The binder covers a largely acidic surface of the DUF7660 domain-containing protein from Mesorhizobium, made up of a helix with an exposed tryptophan, a second helical patch and neighbouring loops.

Target sequence: MADLELWDEVDKSGAASSVQLSLFLDSVQDLPSFVRFIDALHKDREDADRKEAARSAGSHSSWNGWENGSIADFLEAAVAWATTWTDDSRRGDPAHLVDENPWKAAARIIYAGKYYE

Starting minibinder, 72 residues: HIRYADLSPSHKQRFAREFLRDALDVARADGPAGIAYARRALDYFKRNLPLDDPDLHERKIAAFKRRLARIQ

The predicted pose of the binder on its target:
């Protein structure tokens, strides 16, 4: 049975997480800012796990917008996003990630592991 | 007694996520019969559980196919 109130709470957590993590992602340009982003992502996952533990109804909700629960799914999603982006012939420029600052490009790929499917 | 068509776009996405995840769990647990069930569940999703964003709908299909292929 759908729990619409739970789904609304989960959606709100995803929106809030996206705002916060985007600020860290936008700031990535070097090793220290990359590490700050990874740490923010790590803390966001810990918070999502606490919410799942506190409110679980037997479903694995996507608290904070985490769509991928296992390390394997996270890594696969990051690869899929990166290869989908580079294969977009309509834009004609798969080099967007290649030409971007390498720290920021790496951060974007890792971030996609959270939400991409 | 809430119909799928009456769900908000975000609630459709939540329902679809759970439906497709549950089908993959069956595929992981039940061998060839589970894989056959998961294929039928994907067909049901395509016909009966459209998302309001057609690009997201197609991405859900593609992701399911990739994940099912890893299970064999």
């Amino acid at each position: 049975m759908a729990d619409l109130e739970l789904w609304d709470e989960v959606d709100k957590s995803g929106a809030a997480s996206s705002v916060q993590l985007s600020l860290f992602l936008d700031s990535v340009q070097d090793l220290p800012s990359f590490v700050r982003f990874i740490d923010a992502l790590h803390k966001d996952r810990e918070d999502a796990d606490r919410k799942e533990a506190a409110r679980s109804a037997g479903s694995h909700s996507s608290w904070n917008g985490w769509e991928n629960g296992s390390i394997a799914d996270f890594l696969e999603a990051a690869v899929a996003w990166a290869t989908t982006w580079t294969d977009d012939s309509r834009r004609g420029d798969p080099a967007h990630l290649v030409d971007e600052n390498p720290w920021k490009a790496a951060a974007r790929i890792i971030y996609a592991g959270k939400y991409y499917e | 007694h809430i119909r799928y068509a009456d769900l908000s776009p975000s609630h459709k996405q939540r329902f679809a996520r759970e439906f497709l995840r549950d089908a993959l769990d069956v595929a992981r647990a039940d061998g060839p019969a589970g894989i056959a069930y998961a294929r039928r569940a994907l067909d049901y999703f395509k016909r009966n559980l459209p998302l309001d964003d057609p690009d997201l709908h197609e991405r859900k299909i593609a992701a399911f196919k990739r994940r099912l292929a890893r299970i064999q």

Binder helix 1 lies against target Leu4 to Asp11 and the loop from His60 to Glu67, while helix 3 faces target Asn68, Asp73, Glu76, Tyr116 and Glu117. All mutations are in the binder, and each is made on the best design so far, the baseline. Every structure and binding outcome here comes from computation, not from measurement.

## Design 1: p.Arg67Lys

The p.Arg67Lys mutation leaves predicted binding about the same. Arg67, on helix 3, hydrogen bonds to target Asn68, whereas lysine only grazes Asn68 and Glu117. That bond seems dispensable here, at least with the positive charge retained. The starting design remains the baseline.

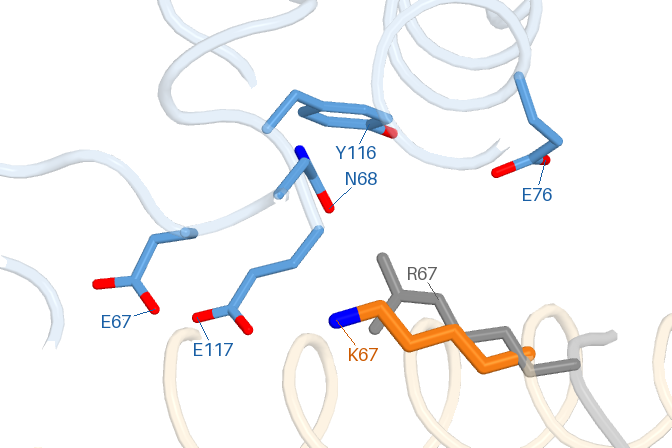
Close-up of p.Arg67Lys, with the old side chain gray, the new one orange and target residues, including Asn68 and Glu117, blue. Each close-up shows one of several predicted models, with close polar atoms joined by dashes; the discussion ignores those that don't recur across predictions.

## Design 2: p.Arg17Ser

With p.Arg17Ser, predicted binding is essentially unchanged, so Arg17 stays. This helix 1 arginine forms a salt bridge with target Glu67, hydrogen bonds to the His60 backbone and rests against Ser61 and Ser62. Serine hardly reaches the target, but other contacts may compensate: binder Arg14 picks up target Glu67, and binder Arg21 bonds to target Ser62.

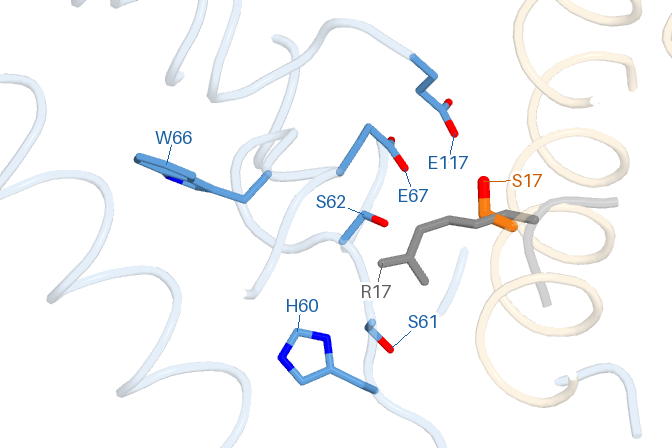
The p.Arg17Ser site beside target His60, Ser61, Ser62 and Glu67.

## Design 3: p.Arg14Pro

Introducing p.Arg14Pro is predicted to weaken binding. Arg14 lies against target Trp7 and Val10, pairs with Asp11 and hydrogen bonds to Ser62. The variant cannot be placed reliably, but proline lacks arginine's charge and reach and may also distort helix 1.

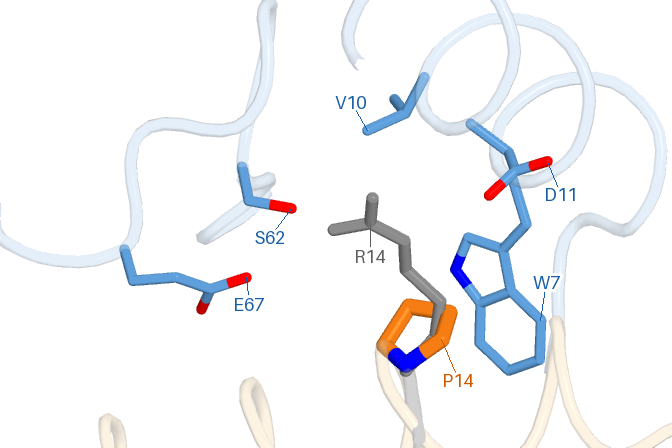
The p.Arg14Pro mutation with target Trp7, Val10, Asp11 and Ser62.

## Design 4: p.His11Asn

The p.His11Asn design is predicted to bind far worse. His11, on helix 1, sits against target Leu4 and Trp7 while hydrogen bonding to Asp8. Asparagine is polar but has no ring, a plausible cause that the variant's uncertain placement cannot confirm.

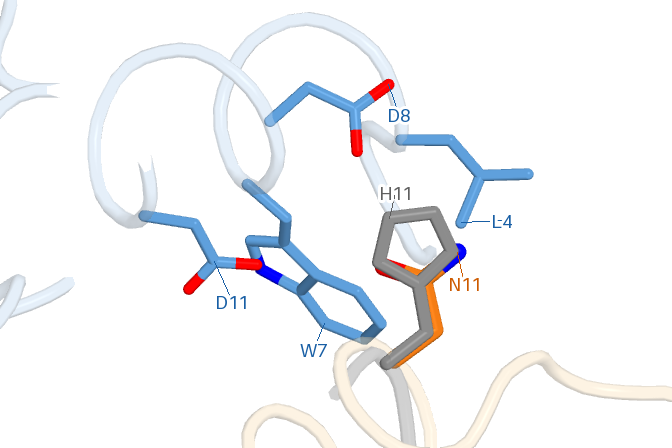
The p.His11Asn variant laid onto the baseline's pose, near target Leu4, Trp7 and Asp8.

## Design 5: p.Arg14Tyr

Binding is predicted to weaken with p.Arg14Tyr. The model gives no dependable arrangement to inspect. Tyrosine could in principle lie against target Trp7, but it cannot reproduce arginine's salt bridge to Asp11.

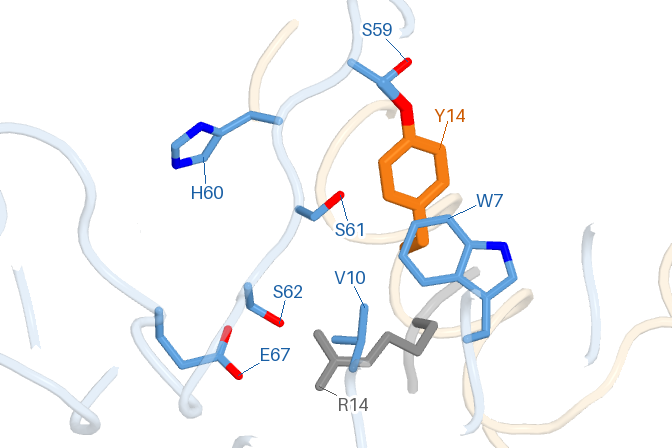
Target Trp7, Val10, Ser62 and Glu67 around p.Arg14Tyr.

## Design 6: p.His11Val

The p.His11Val mutation is predicted to weaken binding greatly. Its contacts are unresolved, but valine cannot supply histidine's hydrogen bond to target Asp8, and its short, branched side chain may fit Leu4 and Trp7 poorly.

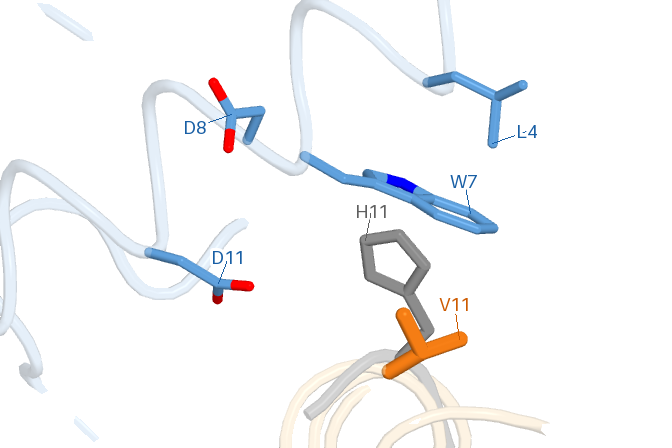
The p.His11Val site beside target Leu4, Trp7, Asp8 and Asp11.

## Design 7: p.Glu58Arg

Predicted binding holds about level with p.Glu58Arg, which is not carried forward. Neither side chain makes a lasting target contact from this helix 3 position, suggesting that extra positive charge does little without a partner in reach.

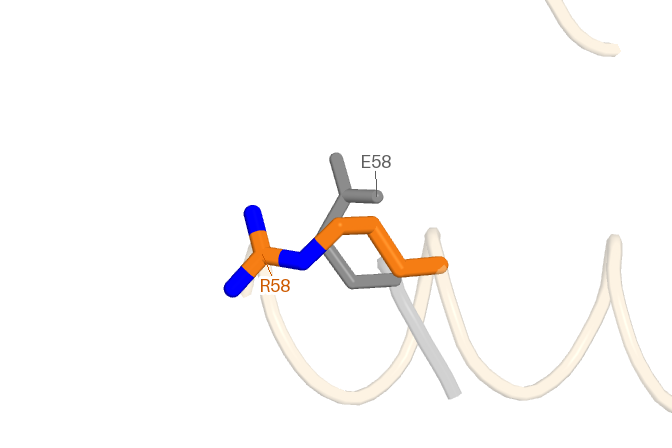
The p.Glu58Arg site, with no target residue close enough to draw.

## Design 8: p.Ala63Arg

The p.Ala63Arg design is predicted to bind better and becomes the baseline. Ala63, on helix 3, simply touches target Glu117. Arginine keeps that contact, adds a salt bridge to it, and hydrogen bonds to Asn68 and the Glu67 backbone. Its long side chain and charged tip appear well matched to this cluster of oxygen atoms.

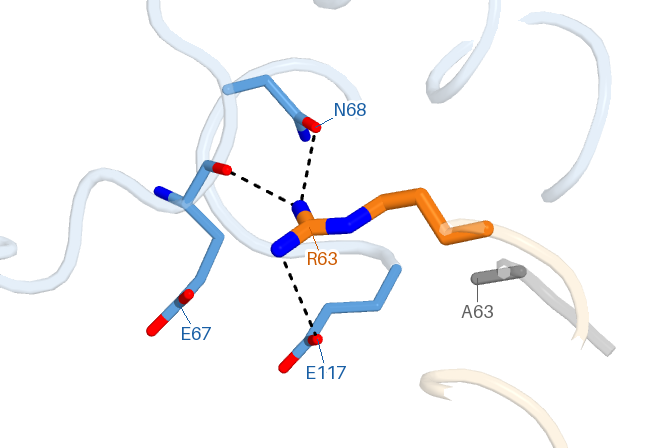
Target Glu67, Asn68 and Glu117 around p.Ala63Arg.

## Design 9: p.Lys60Leu

The p.Lys60Leu mutation is predicted to strengthen binding and is kept. On helix 3, leucine gives up lysine's salt bridge to target Glu117 but still leans on that residue. Elsewhere, binder Arg14 gains a salt bridge to target Glu67, and binder Arg17 settles against target Glu67 and Glu117, while some contacts lapse, including binder Ser10's bond to target Asp11. This rearrangement may be responsible, though the contacts do not settle it.

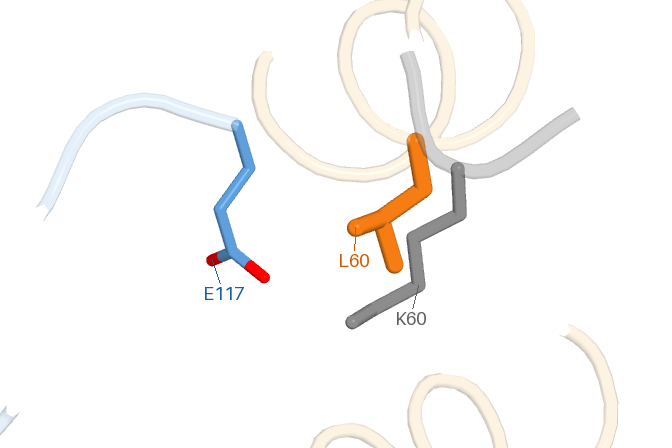
The p.Lys60Leu site next to target Glu117.

## Design 10: p.His11Gln

With p.His11Gln, the design is predicted to bind worse. Glutamine preserves the packing against target Leu4 and Trp7 but loses the hydrogen bond to Asp8. Packing alone therefore seems insufficient, even with a new salt bridge from binder Arg67 to target Glu76.

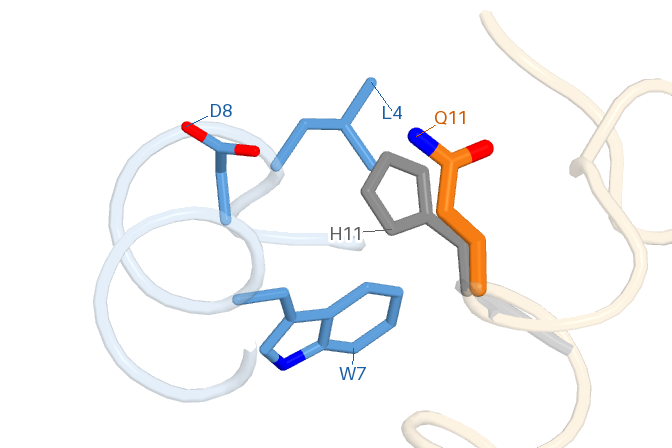
The p.His11Gln mutation with target Leu4, Trp7 and Asp8.

## Design 11: p.Arg14Met

Binding is predicted to weaken sharply with p.Arg14Met. In this baseline, Arg14 lies on target Trp7 and pairs with Asp11 and Glu67. Methionine is long but neutral, so the missing charge is a likely cause, although the variant has no trustworthy pose.

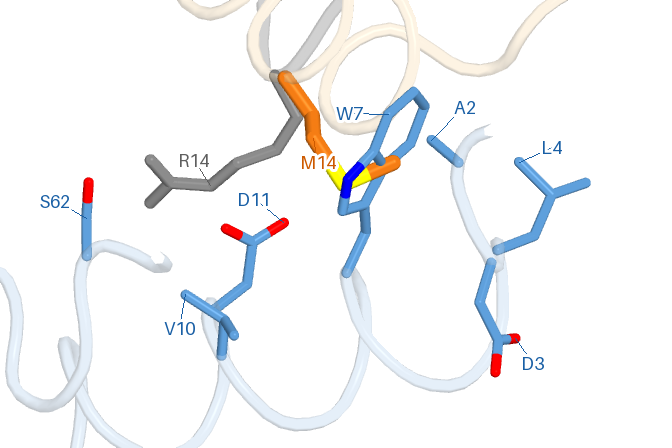
The p.Arg14Met variant laid onto the baseline's pose, near target Trp7, Val10 and Asp11.

## Design 12: p.Arg70Tyr

The p.Arg70Tyr mutation is predicted to strengthen binding and joins Arg63 and Leu60 in the baseline. Near the end of helix 3, arginine's salt bridge to target Asp73 gives way to tyrosine resting against Glu76. Binder Arg67 also gains a salt bridge to target Glu76 and a hydrogen bond to the Asp73 backbone, so part of the benefit may be indirect.

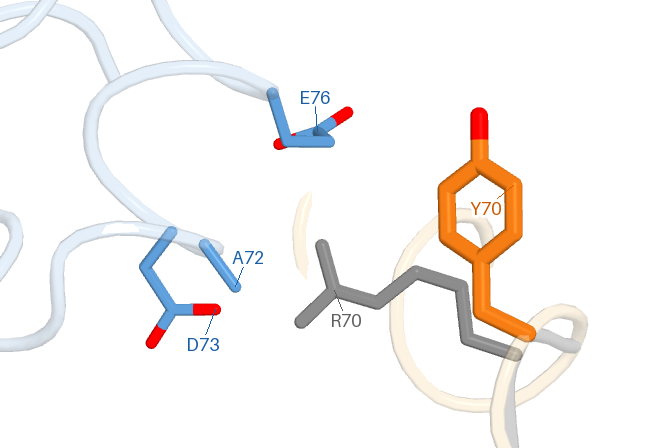
Target Ala72, Asp73 and Glu76 around p.Arg70Tyr.

## Design 13: p.His11Val

On the updated baseline, p.His11Val is again predicted to bind far worse. Valine holds none of histidine's contacts with target Leu4, Trp7 and Asp8, and binder Arg14 loses its links to target Asp11, Ser62 and Glu67. His11 may thus help seat this whole stretch of helix.

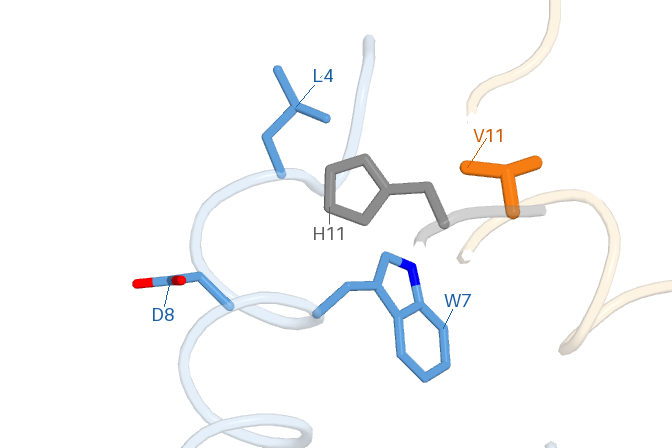
The p.His11Val mutation with target Leu4, Trp7 and Asp8.

## Design 14: p.Arg63Ala

The reversion p.Arg63Ala is predicted to weaken binding greatly. Alanine still touches target Glu117, but the salt bridge and the hydrogen bonds to Asn68 and the Glu67 backbone disappear. New contacts from binder Arg21 and Arg59 apparently cannot compensate, which supports the reading of design 8.

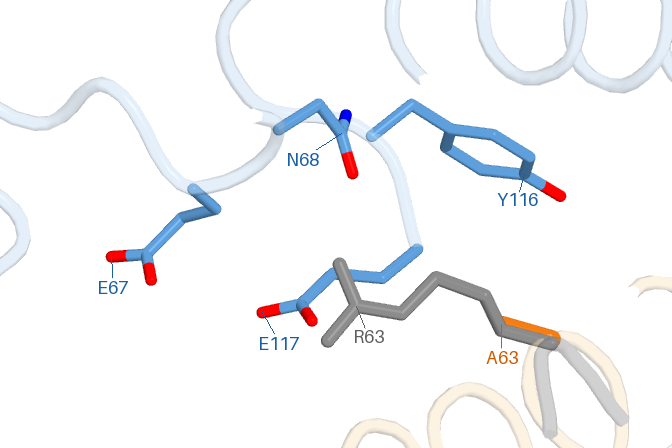
The p.Arg63Ala site beside target Glu67, Asn68, Tyr116 and Glu117.

## Design 15: p.Arg14Asn

The p.Arg14Asn design is predicted to bind much worse. Asparagine still meets target Trp7 and hydrogen bonds to Asp11, but arginine's salt bridges to Asp11 and Glu67 are gone, as is its bond to Ser62. A short, neutral side chain seems unable to span the target's helix and loop.

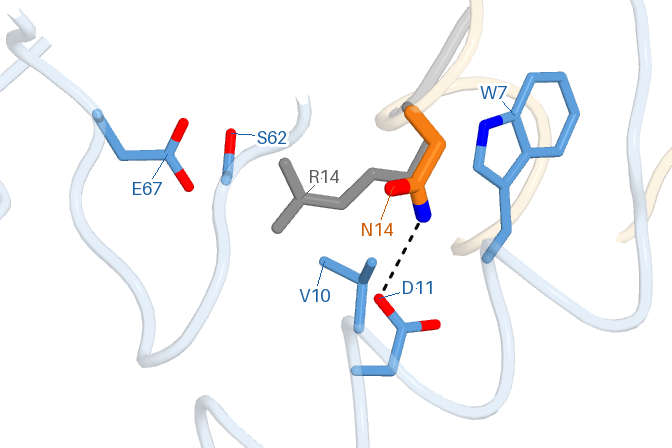
Target Trp7, Asp11, Ser62 and Glu67 around p.Arg14Asn.

## Design 16: p.Phe15Met

With p.Phe15Met, binding is predicted to be far weaker. Phe15, on helix 1, presses against target Trp7, whereas methionine finds no stable contact. Binder His11 also loses target Leu4 and Asp8, suggesting that the rigid aromatic ring helps hold its neighbours in position.

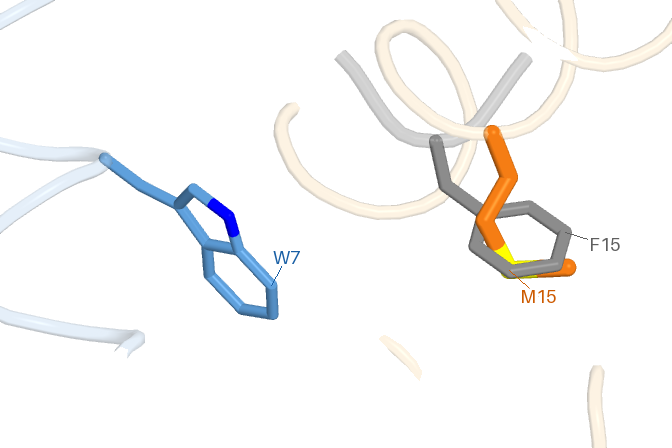
The p.Phe15Met site next to target Trp7.

## Design 17: p.His11Phe

The p.His11Phe mutation is predicted to weaken binding severely. Phenylalanine retains histidine's contact with target Trp7 but not with Leu4 or Asp8, and binder Phe15 comes away from that tryptophan. A ring without hydrogen bonding groups appears to be a poor substitute.

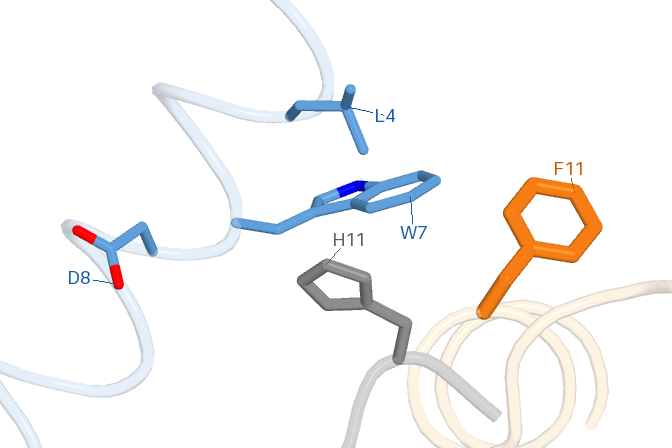
Target Leu4, Trp7 and Asp8 around p.His11Phe.

## Design 18: p.Arg17Leu

The p.Arg17Leu design is predicted to bind far worse. Arg17 now forms salt bridges with target Glu67 and Glu117, which leucine only brushes, and binder Arg63 loses its own bridge to Glu117. Since serine is tolerated in design 2, either the interface has come to depend on Arg17 or leucine particularly ill suits this acidic spot.

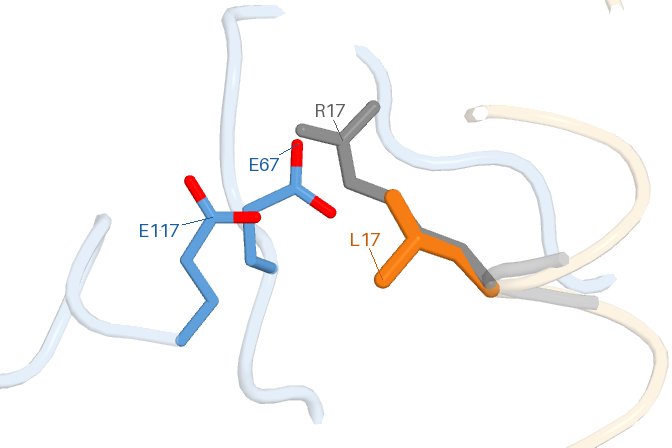
The p.Arg17Leu site beside target Glu67 and Glu117.

## The best design and what the predictions favor

Design 12, carrying p.Lys60Leu/p.Ala63Arg/p.Arg70Tyr, is the best overall. It is predicted to bind far better than the starting design, and its interface is modelled with confidence.

Its sequence: HIRYADLSPSHKQRFAREFLRDALDVARADGPAGIAYARRALDYFKRNLPLDDPDLHERLIARFKRRLAYIQ

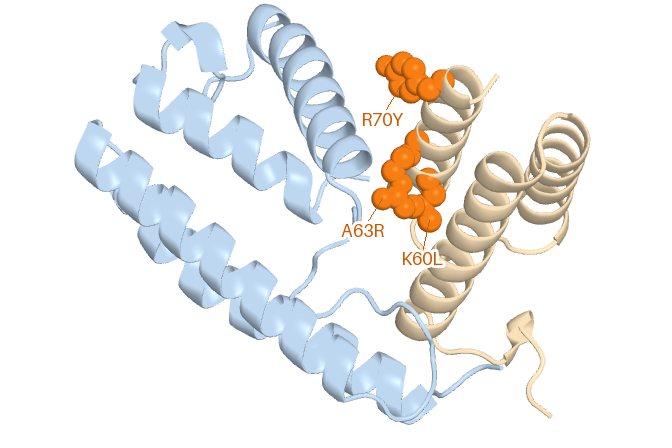
The whole final complex, with the target pale blue, the binder pale orange and side chains that differ from the start as orange spheres.

On binder helix 1, the predictions favor His11, Arg14 and Phe15 gathered around target Trp7. Position 11 appears to need a ring that also hydrogen bonds to target Asp8, position 14 a long cation reaching target Asp11 and Glu67, and position 15 an aromatic side chain. Binder Arg17 suits the space between target Glu67 and Glu117.

On helix 3, they favor arginine at 63 to engage target Glu67, Asn68 and Glu117, leucine at 60 against Glu117, and tyrosine at 70 against Glu76. Even on this acidic surface, then, some salt bridges can be traded for packing, and added charge without a partner brings no predicted gain. The predictions argue against replacing binder His11 or Phe15, neutralising Arg14 or Arg63, and putting leucine at position 17.